# Designing a nanobody against ribonuclease VapC

Target, ribonuclease VapC from Gammaproteobacteria: MLDTNIVSYFFRKNETVLAKLNAISLENLCISSITAAELIYGAEKRKNAKLSEMVALFLASMEIYDWNYVVAQRYGKLRAELEKSGNVMGNLDLMIAAHALSQNCILVTNDNAFQMIQNLNIENWTLMK

Starting nanobody, numbered sequentially: EVQLQESGGGLVQAGGSLRLSCAASGSISDALLVGWYRQAPGKQREVVAVIFDSGSIDYVDSVKGRFTISRDNAKNTVYLQMNSLKPEDTAVYYCNVYLSESLFRGEWGKGTLVTVSS

Predicted starting complex, target first:
């Protein structure tokens, strides 16, 4: 499951993200509908025809999982547990983390904050290893 | 569209060397990325070595110092020199060329098997 920052790195042709994403078959890639929403917002905000076309082509090629009630149940428990331990994470990031856990997906991100989440498998494609 | 054919794979003892070659049917001089990837049994395909259009070269940590990627644009050929081979290097090795017109995937070769015995 790709986060929004990784997709943005790919659109800018970041060398390492390009090499890593290139290795994976499209049927093994997915995004949350939350990431889809962020990409669409970014394209609408910039009003750039080339970016809008790239986002549309990317979203058409991707498996997009809906952020649903099952994910909301996991999110609520996860947020309460993190707040009890004094840990703070952005709401959209935590929604994506809960979604990756619910789907048993590897979360692809360059944000080390996700390491605080137990049982979340993380890969950082901005690093060669 | 470019077609790729790998060669140079085979069986080698640990500590040995192999040189892989990838012949392209067309120009690779303007590719955004040329590289070698590998897939071990039961594992995902992983990057081994890449040359970017910037001239930068990068290797996965497990092969750094042992493998060398190079290319000859006049021959439209990419090479992988593999030295000090280990049993964990056993995989099918794939050549890849990512052209500027590519969307999400580059062009792939058919692969060449490398087996490293202990």

All structures and binding effects here are computed rather than measured, and may be mistaken.

## CDR2 and the tip of CDR3

The first trial is Phe52→Tyr in the nanobody's CDR2, where the phenylalanine rests against the target's Glu15 and Ala19. Predicted affinity rises, and this variant becomes the reference, the design that later trials build on and are compared with. Tyrosine keeps both contacts. Its hydroxyl may suit the partly polar surroundings, though the contacts here show no clear reason for the gain.

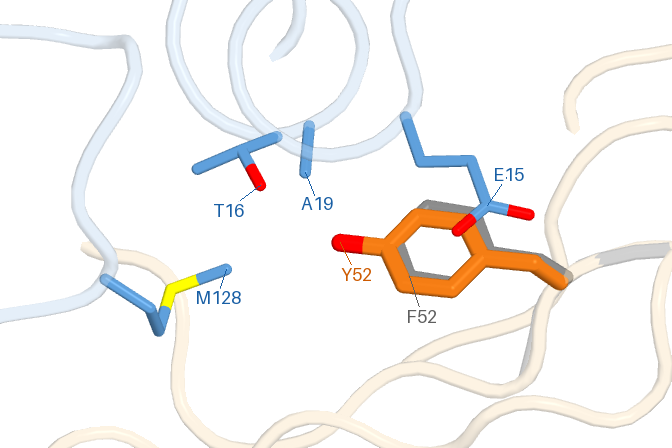
Phe52→Tyr beside target Glu15 and Ala19, with the old side chain gray, the new one orange and target residues blue. The close-ups each come from a single predicted structure, whose polar contacts are dashed; some don't hold up in repeat predictions, and the text doesn't count them.

Next come Ser100→Ala and Phe104→Ile in CDR3. Ser100 has no lasting contact, while Phe104 lies on the target's Phe10, Leu57, Phe58 and Ser61. Predicted affinity holds level, so the reference stays. Ala100 is equally uninvolved, and Ile104 touches target Phe10, Leu26 and Phe58. This greasy patch apparently accepts an aliphatic side chain in place of a ring.

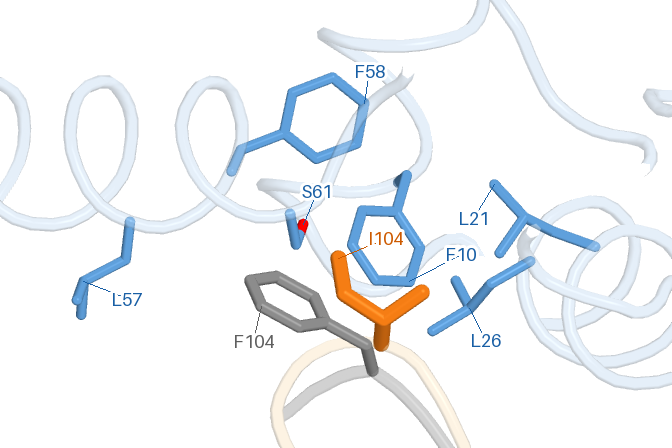
Phe104→Ile among target Phe10, Leu26, Leu57 and Phe58.

Asn96→Tyr and Gly106→Lys alter the two ends of CDR3. Both original residues hydrogen-bond to the target's Asn22, the glycine through its backbone. The modelled interface deteriorates sharply, and the pair is dropped. The variant cannot be placed reliably on the target. Larger side chains may crowd Asn22, but either mutation could be responsible.

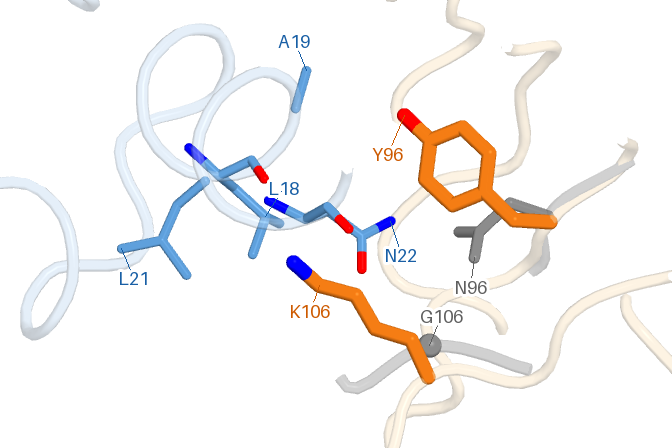
Asn96→Tyr and Gly106→Lys near target Asn22, with the variant laid onto the earlier design's pose.

In CDR2, Asp53→Asn removes a negative charge close to the target's Glu15, and Ser54→Ala removes a hydrogen bond to that same glutamate. The variant ties with the reference by the score and is not kept. Neither new residue holds a contact, and the nanobody's Tyr52 loses target Ala19. Relief from repulsion may offset the lost bond, or both may matter little.

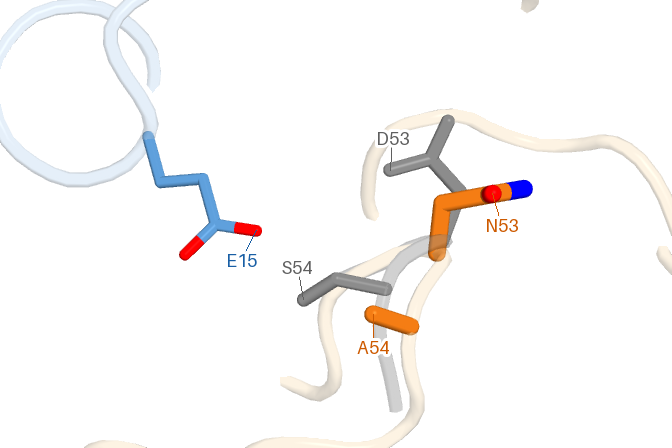
Asp53→Asn and Ser54→Ala beside target Glu15.

## CDR3 and the surface around Phe10 and Asn22

Phe104→Leu, on its own, replaces the ring that covers the target's Phe10, Leu57, Phe58 and Ser61. Predicted affinity is essentially unchanged, and the reference stands. Leucine retains only the two target phenylalanines, which suggests that reaching Leu57 and Ser61 is not essential.

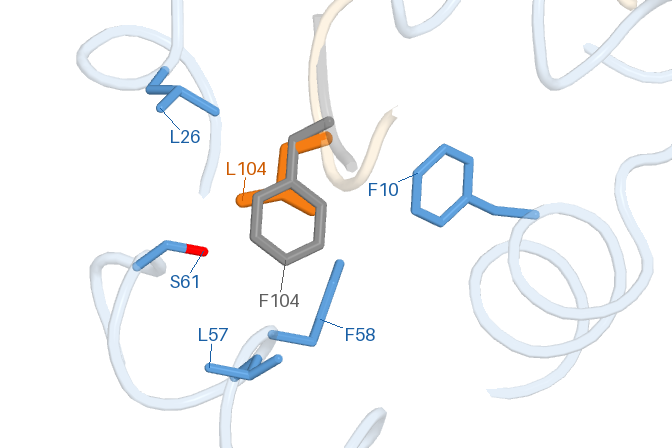
Phe104→Leu facing target Phe10 and Phe58.

The following trial pairs that same Phe104→Leu with Arg105→Gln, changing an arginine that leans on the target's Ser25 and Leu26. The modelled interface improves, and both mutations enter the reference. Gln105 hydrogen-bonds to the backbone of target Leu21, Asn22 and Ile24, and lies against Asn22 and Leu26. Leu104 now touches target Phe10, Leu21, Leu26 and Phe58, and framework Tyr37 adds packing against target Asn22.

Since leucine alone made no difference, the glutamine appears to supply the gain, at least alongside Leu104. Its neutral amide can donate and accept hydrogen bonds, a good match for exposed backbone where a target helix gives way to a loop.

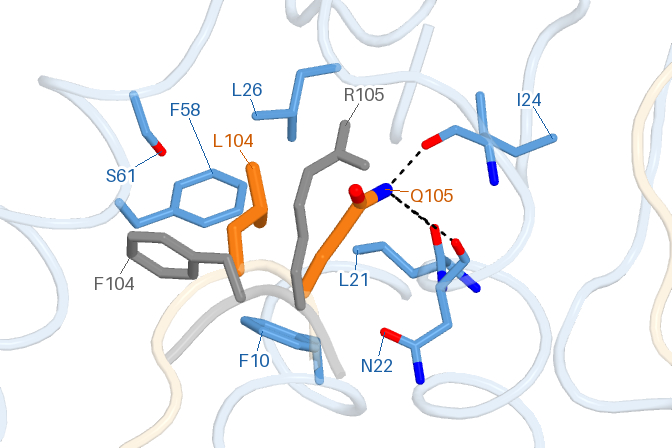
Phe104→Leu and Arg105→Gln near target Phe10, Leu21, Asn22, Ile24 and Leu26.

Tyr98→Asn and Leu104→Arg make CDR3 more polar. Tyr98 sits against the target's Leu18, and Leu104 occupies the patch around target Phe10 and Phe58. Predicted affinity falls steeply, and neither is retained. Asn98 hydrogen-bonds to target Asn22, but Arg104 finds no stable partner. The loop seems to rearrange, with nanobody Glu101 forming a salt bridge to target Lys13 and nanobody Leu103 meeting target Phe10 and Leu26. The new polar contacts probably cannot repay the lost hydrophobic packing, though the cost cannot be split between the mutations.

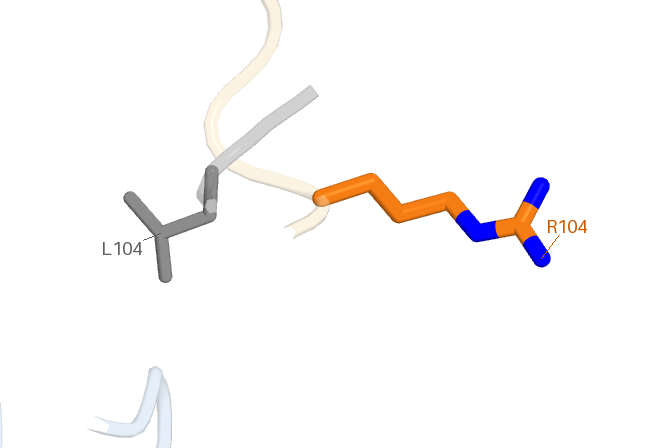
Leu104→Arg, with the old binder laid onto the new pose and no target residue close enough to draw.

Asn96→Ser shortens a CDR3 side chain that hydrogen-bonds to the target's Asn22, and is tested with Leu99→Phe, at a position with no regular target contact. This variant is superior by the score and becomes the reference. Ser96 keeps the bond, while Phe99 stays off the target. Nanobody Leu32 takes over from Leu33 against target Leu18, and framework Arg45 bonds to the backbone of target Ala23, although Gln105 gives up its bond to target Leu21. A smaller residue at 96 may let the surfaces settle together, or Phe99 may shape the loop; the trial does not separate them.

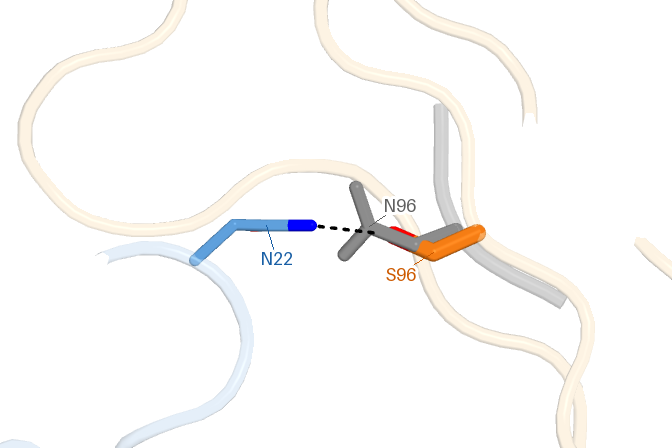
Asn96→Ser next to target Asn22.

## Contacts at Met128, Leu18 and Leu26

Asp58→Ala trims a CDR2 residue touching the target's Met128, while Tyr98→Ile replaces the CDR3 ring on target Leu18. The result is far inferior by the score and is discarded. No dependable binding arrangement emerges, so there are no new contacts to interpret, and either loss could contribute.

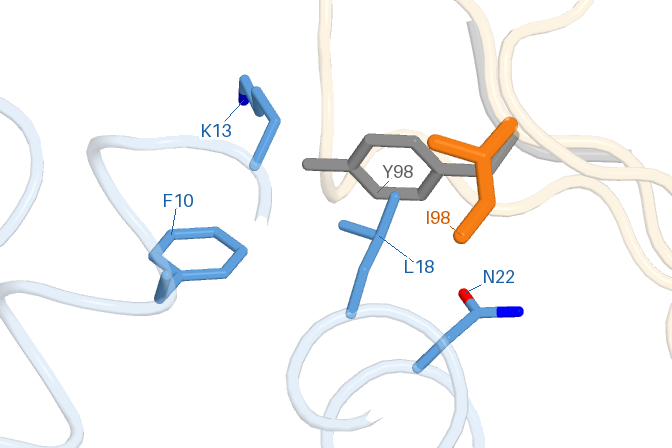
Tyr98→Ile near target Leu18 and Asn22, with the variant laid onto the earlier design's pose.

Asp53→Asn returns, this time with Gln105→Tyr. The aspartate is near the target's like-charged Glu15, and the glutamine bonds to the backbone of target Ile24 and touches Leu26. Predicted affinity barely moves, leaving the reference in place. Asn53 again has no lasting partner. Tyr105 spreads across target Leu21, Asn22, Ile24 and Leu26, bonding to the backbone of the last two, while nanobody Tyr52 and Leu104 lose target Ala19 and Leu26 respectively. Position 105 seems to accept another neutral hydrogen-bonding residue, but its broader footprint brings no net benefit here.

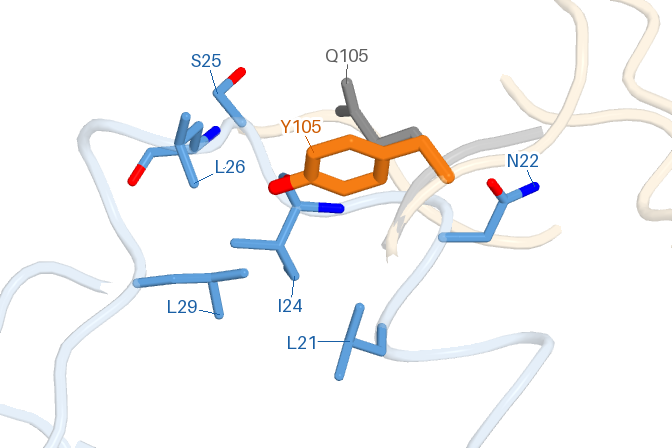
Gln105→Tyr along target Leu21, Asn22, Ile24 and Leu26.

Tyr98→Ile is now combined with Leu104→Pro, changing the residues that cover the target's Leu18 and its Phe10 patch. The modelled interface deteriorates, so the reference is kept. Ile98 touches target Leu18 and Asn22, but Pro104 holds only Phe10 and Leu26, and the nanobody's Val50 and Tyr52 lose target Ala19. Proline is short and constrains the backbone, which may hinder filling the patch, although Ile98 could share the blame.

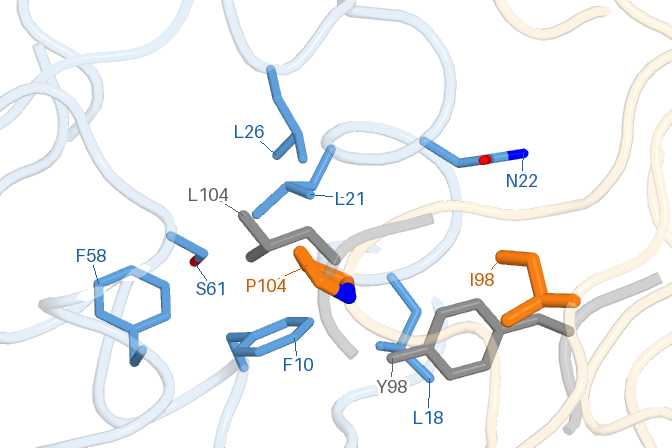
Tyr98→Ile and Leu104→Pro near target Phe10, Leu18, Asn22 and Leu26.

Another trial changes the same two hydrophobic contacts with Tyr98→Arg and Leu104→Pro. Predicted affinity falls, and this pair is also set aside. Arg98 hydrogen-bonds to target Asn22 instead of covering Leu18, and Pro104 only grazes target Leu26. Nanobody Leu32 also loses target Lys13 and Leu18. As with Asn98, an added bond to Asn22 does not seem to make up for weaker packing.

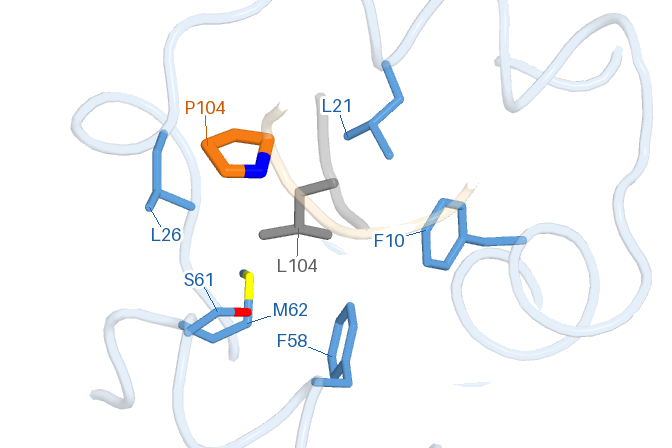
Leu104→Pro beside target Phe10, Leu26 and Phe58.

Ser54→His changes the CDR2 residue bonded to the target's Glu15, and Leu103→Phe enlarges a CDR3 residue that just brushes target Phe10, Leu57 and Ser61. The modelled interface is about as good as before, and the reference remains. His54 keeps the bond and adds packing against Glu15, and Phe103 settles on target Phe10, Leu57 and Phe58. Meanwhile nanobody Leu32 loses target Lys13 and Leu18, so gains in one place may be cancelled in another.

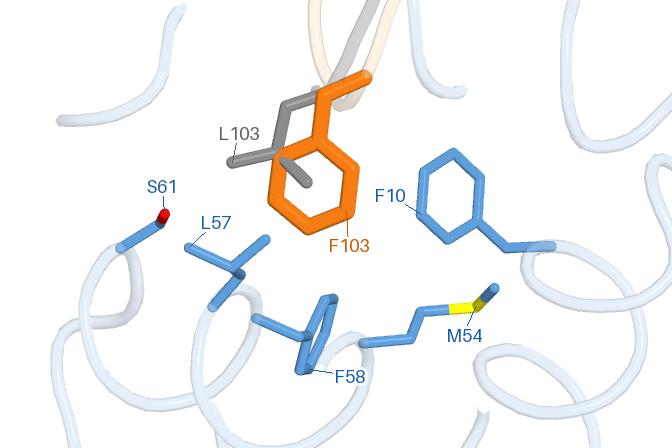
Leu103→Phe near target Phe10, Leu57 and Phe58.

## Side chains facing the Glu15–Ala23 helix and its neighbours

Ser96→Ile, alone, replaces the hydroxyl that bonds to the target's Asn22. Predicted affinity falls a long way, and serine stays. The complex no longer has a trustworthy predicted arrangement. Isoleucine is branched and cannot hydrogen-bond through its side chain, so it probably crowds Asn22 while leaving the amide unsatisfied. That would fit the earlier results, with small polar asparagine and serine accepted here and bulky tyrosine appearing in a much weaker prediction.

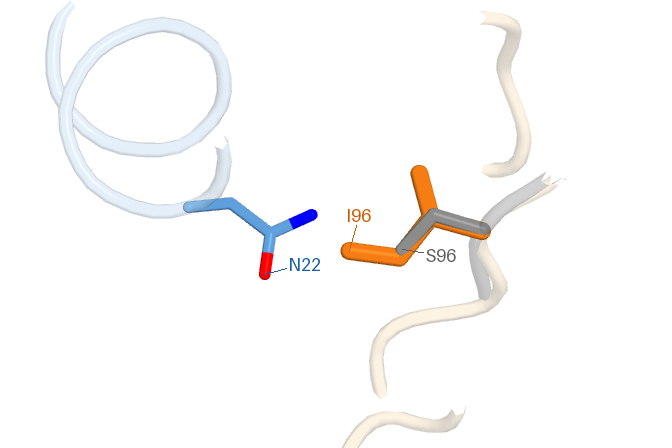
Ser96→Ile beside target Asn22, with the variant laid onto the earlier design's pose.

Tyr52→Thr shrinks a CDR2 residue that, in the current reference, touches the target's Glu15 and Ala19 and bonds to the Glu15 backbone. By the score it is inferior, so tyrosine is retained. Threonine still touches Glu15 but loses the bond and Ala19, and nanobody Asp58 ends up near the like-charged Glu15. Taken with the first trial, this suggests that the ring provides reach across the helix and that a hydroxyl helps when carried at its tip.

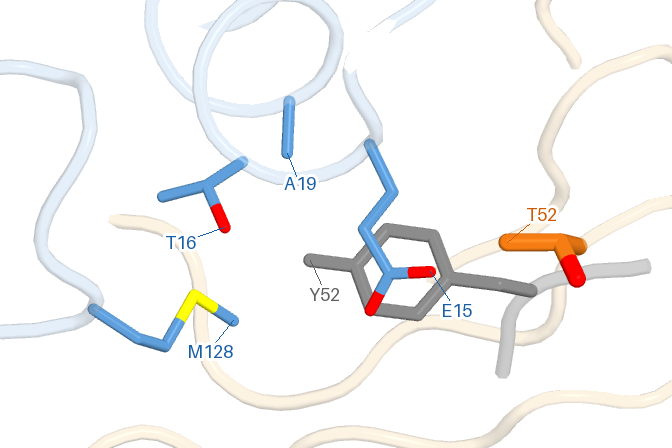
Tyr52→Thr near target Glu15 and Ala19.

Leu103→Ile and Leu104→Val introduce β-branched side chains into CDR3. Leu103 only skims the target, while Leu104 contacts target Phe10, Leu21, Leu26 and Phe58. Predicted affinity stays about the same, and so does the reference. Ile103 touches target Leu57, Val104 keeps Leu26 and Phe58, and nanobody Tyr98 picks up target Phe10. The patch seems forgiving of shape, perhaps because neighbouring residues can share the coverage.

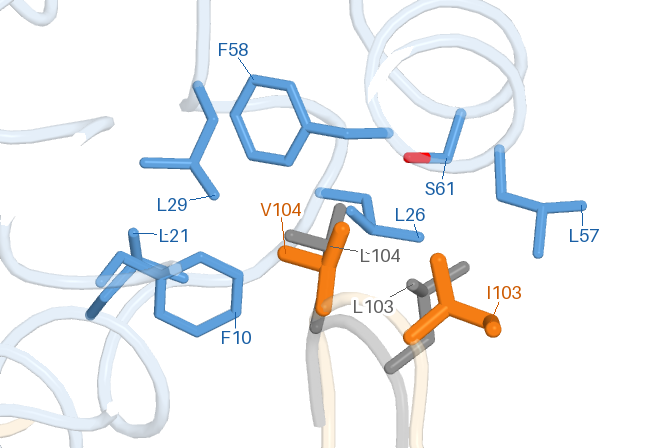
Leu103→Ile and Leu104→Val among target Phe10, Leu26, Leu57 and Phe58.

Leu32→Tyr changes a CDR1 residue lying against the target's Lys13 and Leu18. The modelled interface deteriorates badly, and the mutation is not adopted. Tyrosine keeps both contacts, but others vanish across the interface: nanobody Tyr52 leaves target Ala19, Asp61 leaves target Lys129, and Leu104 leaves target Leu21. The larger ring may shift the whole nanobody, although the local contacts do not explain so large a loss.

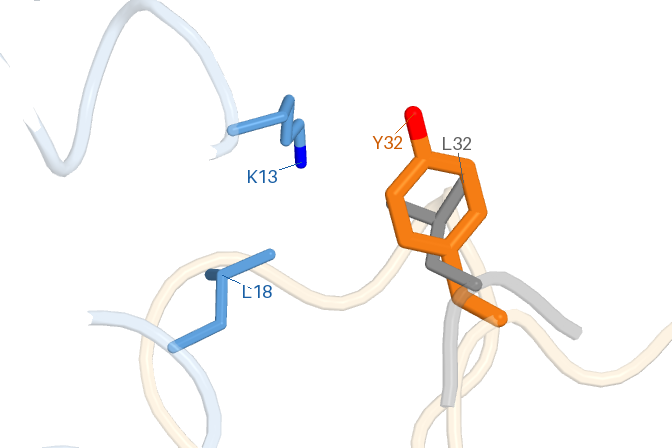
Leu32→Tyr against target Lys13 and Leu18.

## What this target wants from a binder

The best design carries Phe52→Tyr, Asn96→Ser, Leu99→Phe, Phe104→Leu and Arg105→Gln. It is far superior to the start by the score, and its interface is predicted with confidence.

Final sequence: EVQLQESGGGLVQAGGSLRLSCAASGSISDALLVGWYRQAPGKQREVVAVIYDSGSIDYVDSVKGRFTISRDNAKNTVYLQMNSLKPEDTAVYYCSVYFSESLLQGEWGKGTLVTVSS

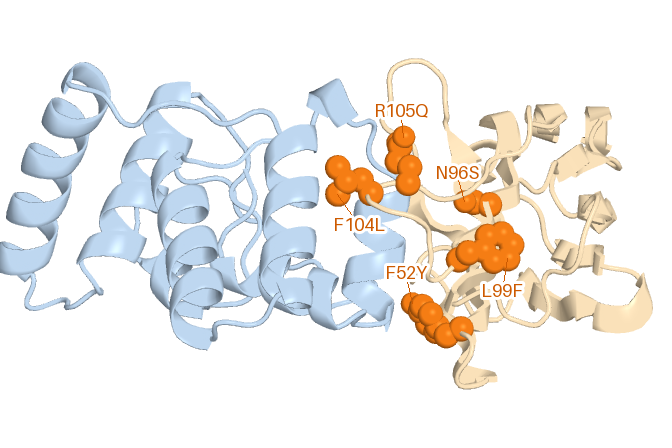
The final complex, with the target pale blue, the nanobody pale orange and side chains that differ from the start as orange spheres.

The modelled interface centres on the target helix from Glu15 to Ala23. Its Asn22 is surrounded by the nanobody's Tyr37, Ser96, Gly106 and Trp108, and the predictions favor a small polar side chain at 96. Along the same helix, they favor tyrosine at 52, spanning target Glu15 and Ala19, and leucine over tyrosine at 32. Tyr98 on target Leu18 also looks worth keeping, though it was never changed alone.

On the target's patch of Phe10, Leu21, Leu26 and Phe58, the predictions favor a hydrophobic residue at nanobody position 104, with phenylalanine, leucine, isoleucine and valine all tolerated. Next door at 105, they favor a neutral residue such as glutamine that can bond to the target backbone around Ile24. The changes tried at nanobody positions 53, 54, 100 and 103 bring no net predicted gain.

The clearest things to avoid are isoleucine at 96, tyrosine at 32 and threonine at 52. Arginine or proline at 104, lysine at 106 and alanine at 58 are also suspect, though each was tested only with another mutation. Overall, the predictions favor keeping the hydrophobic surfaces covered and Asn22 uncrowded over simply adding contacts.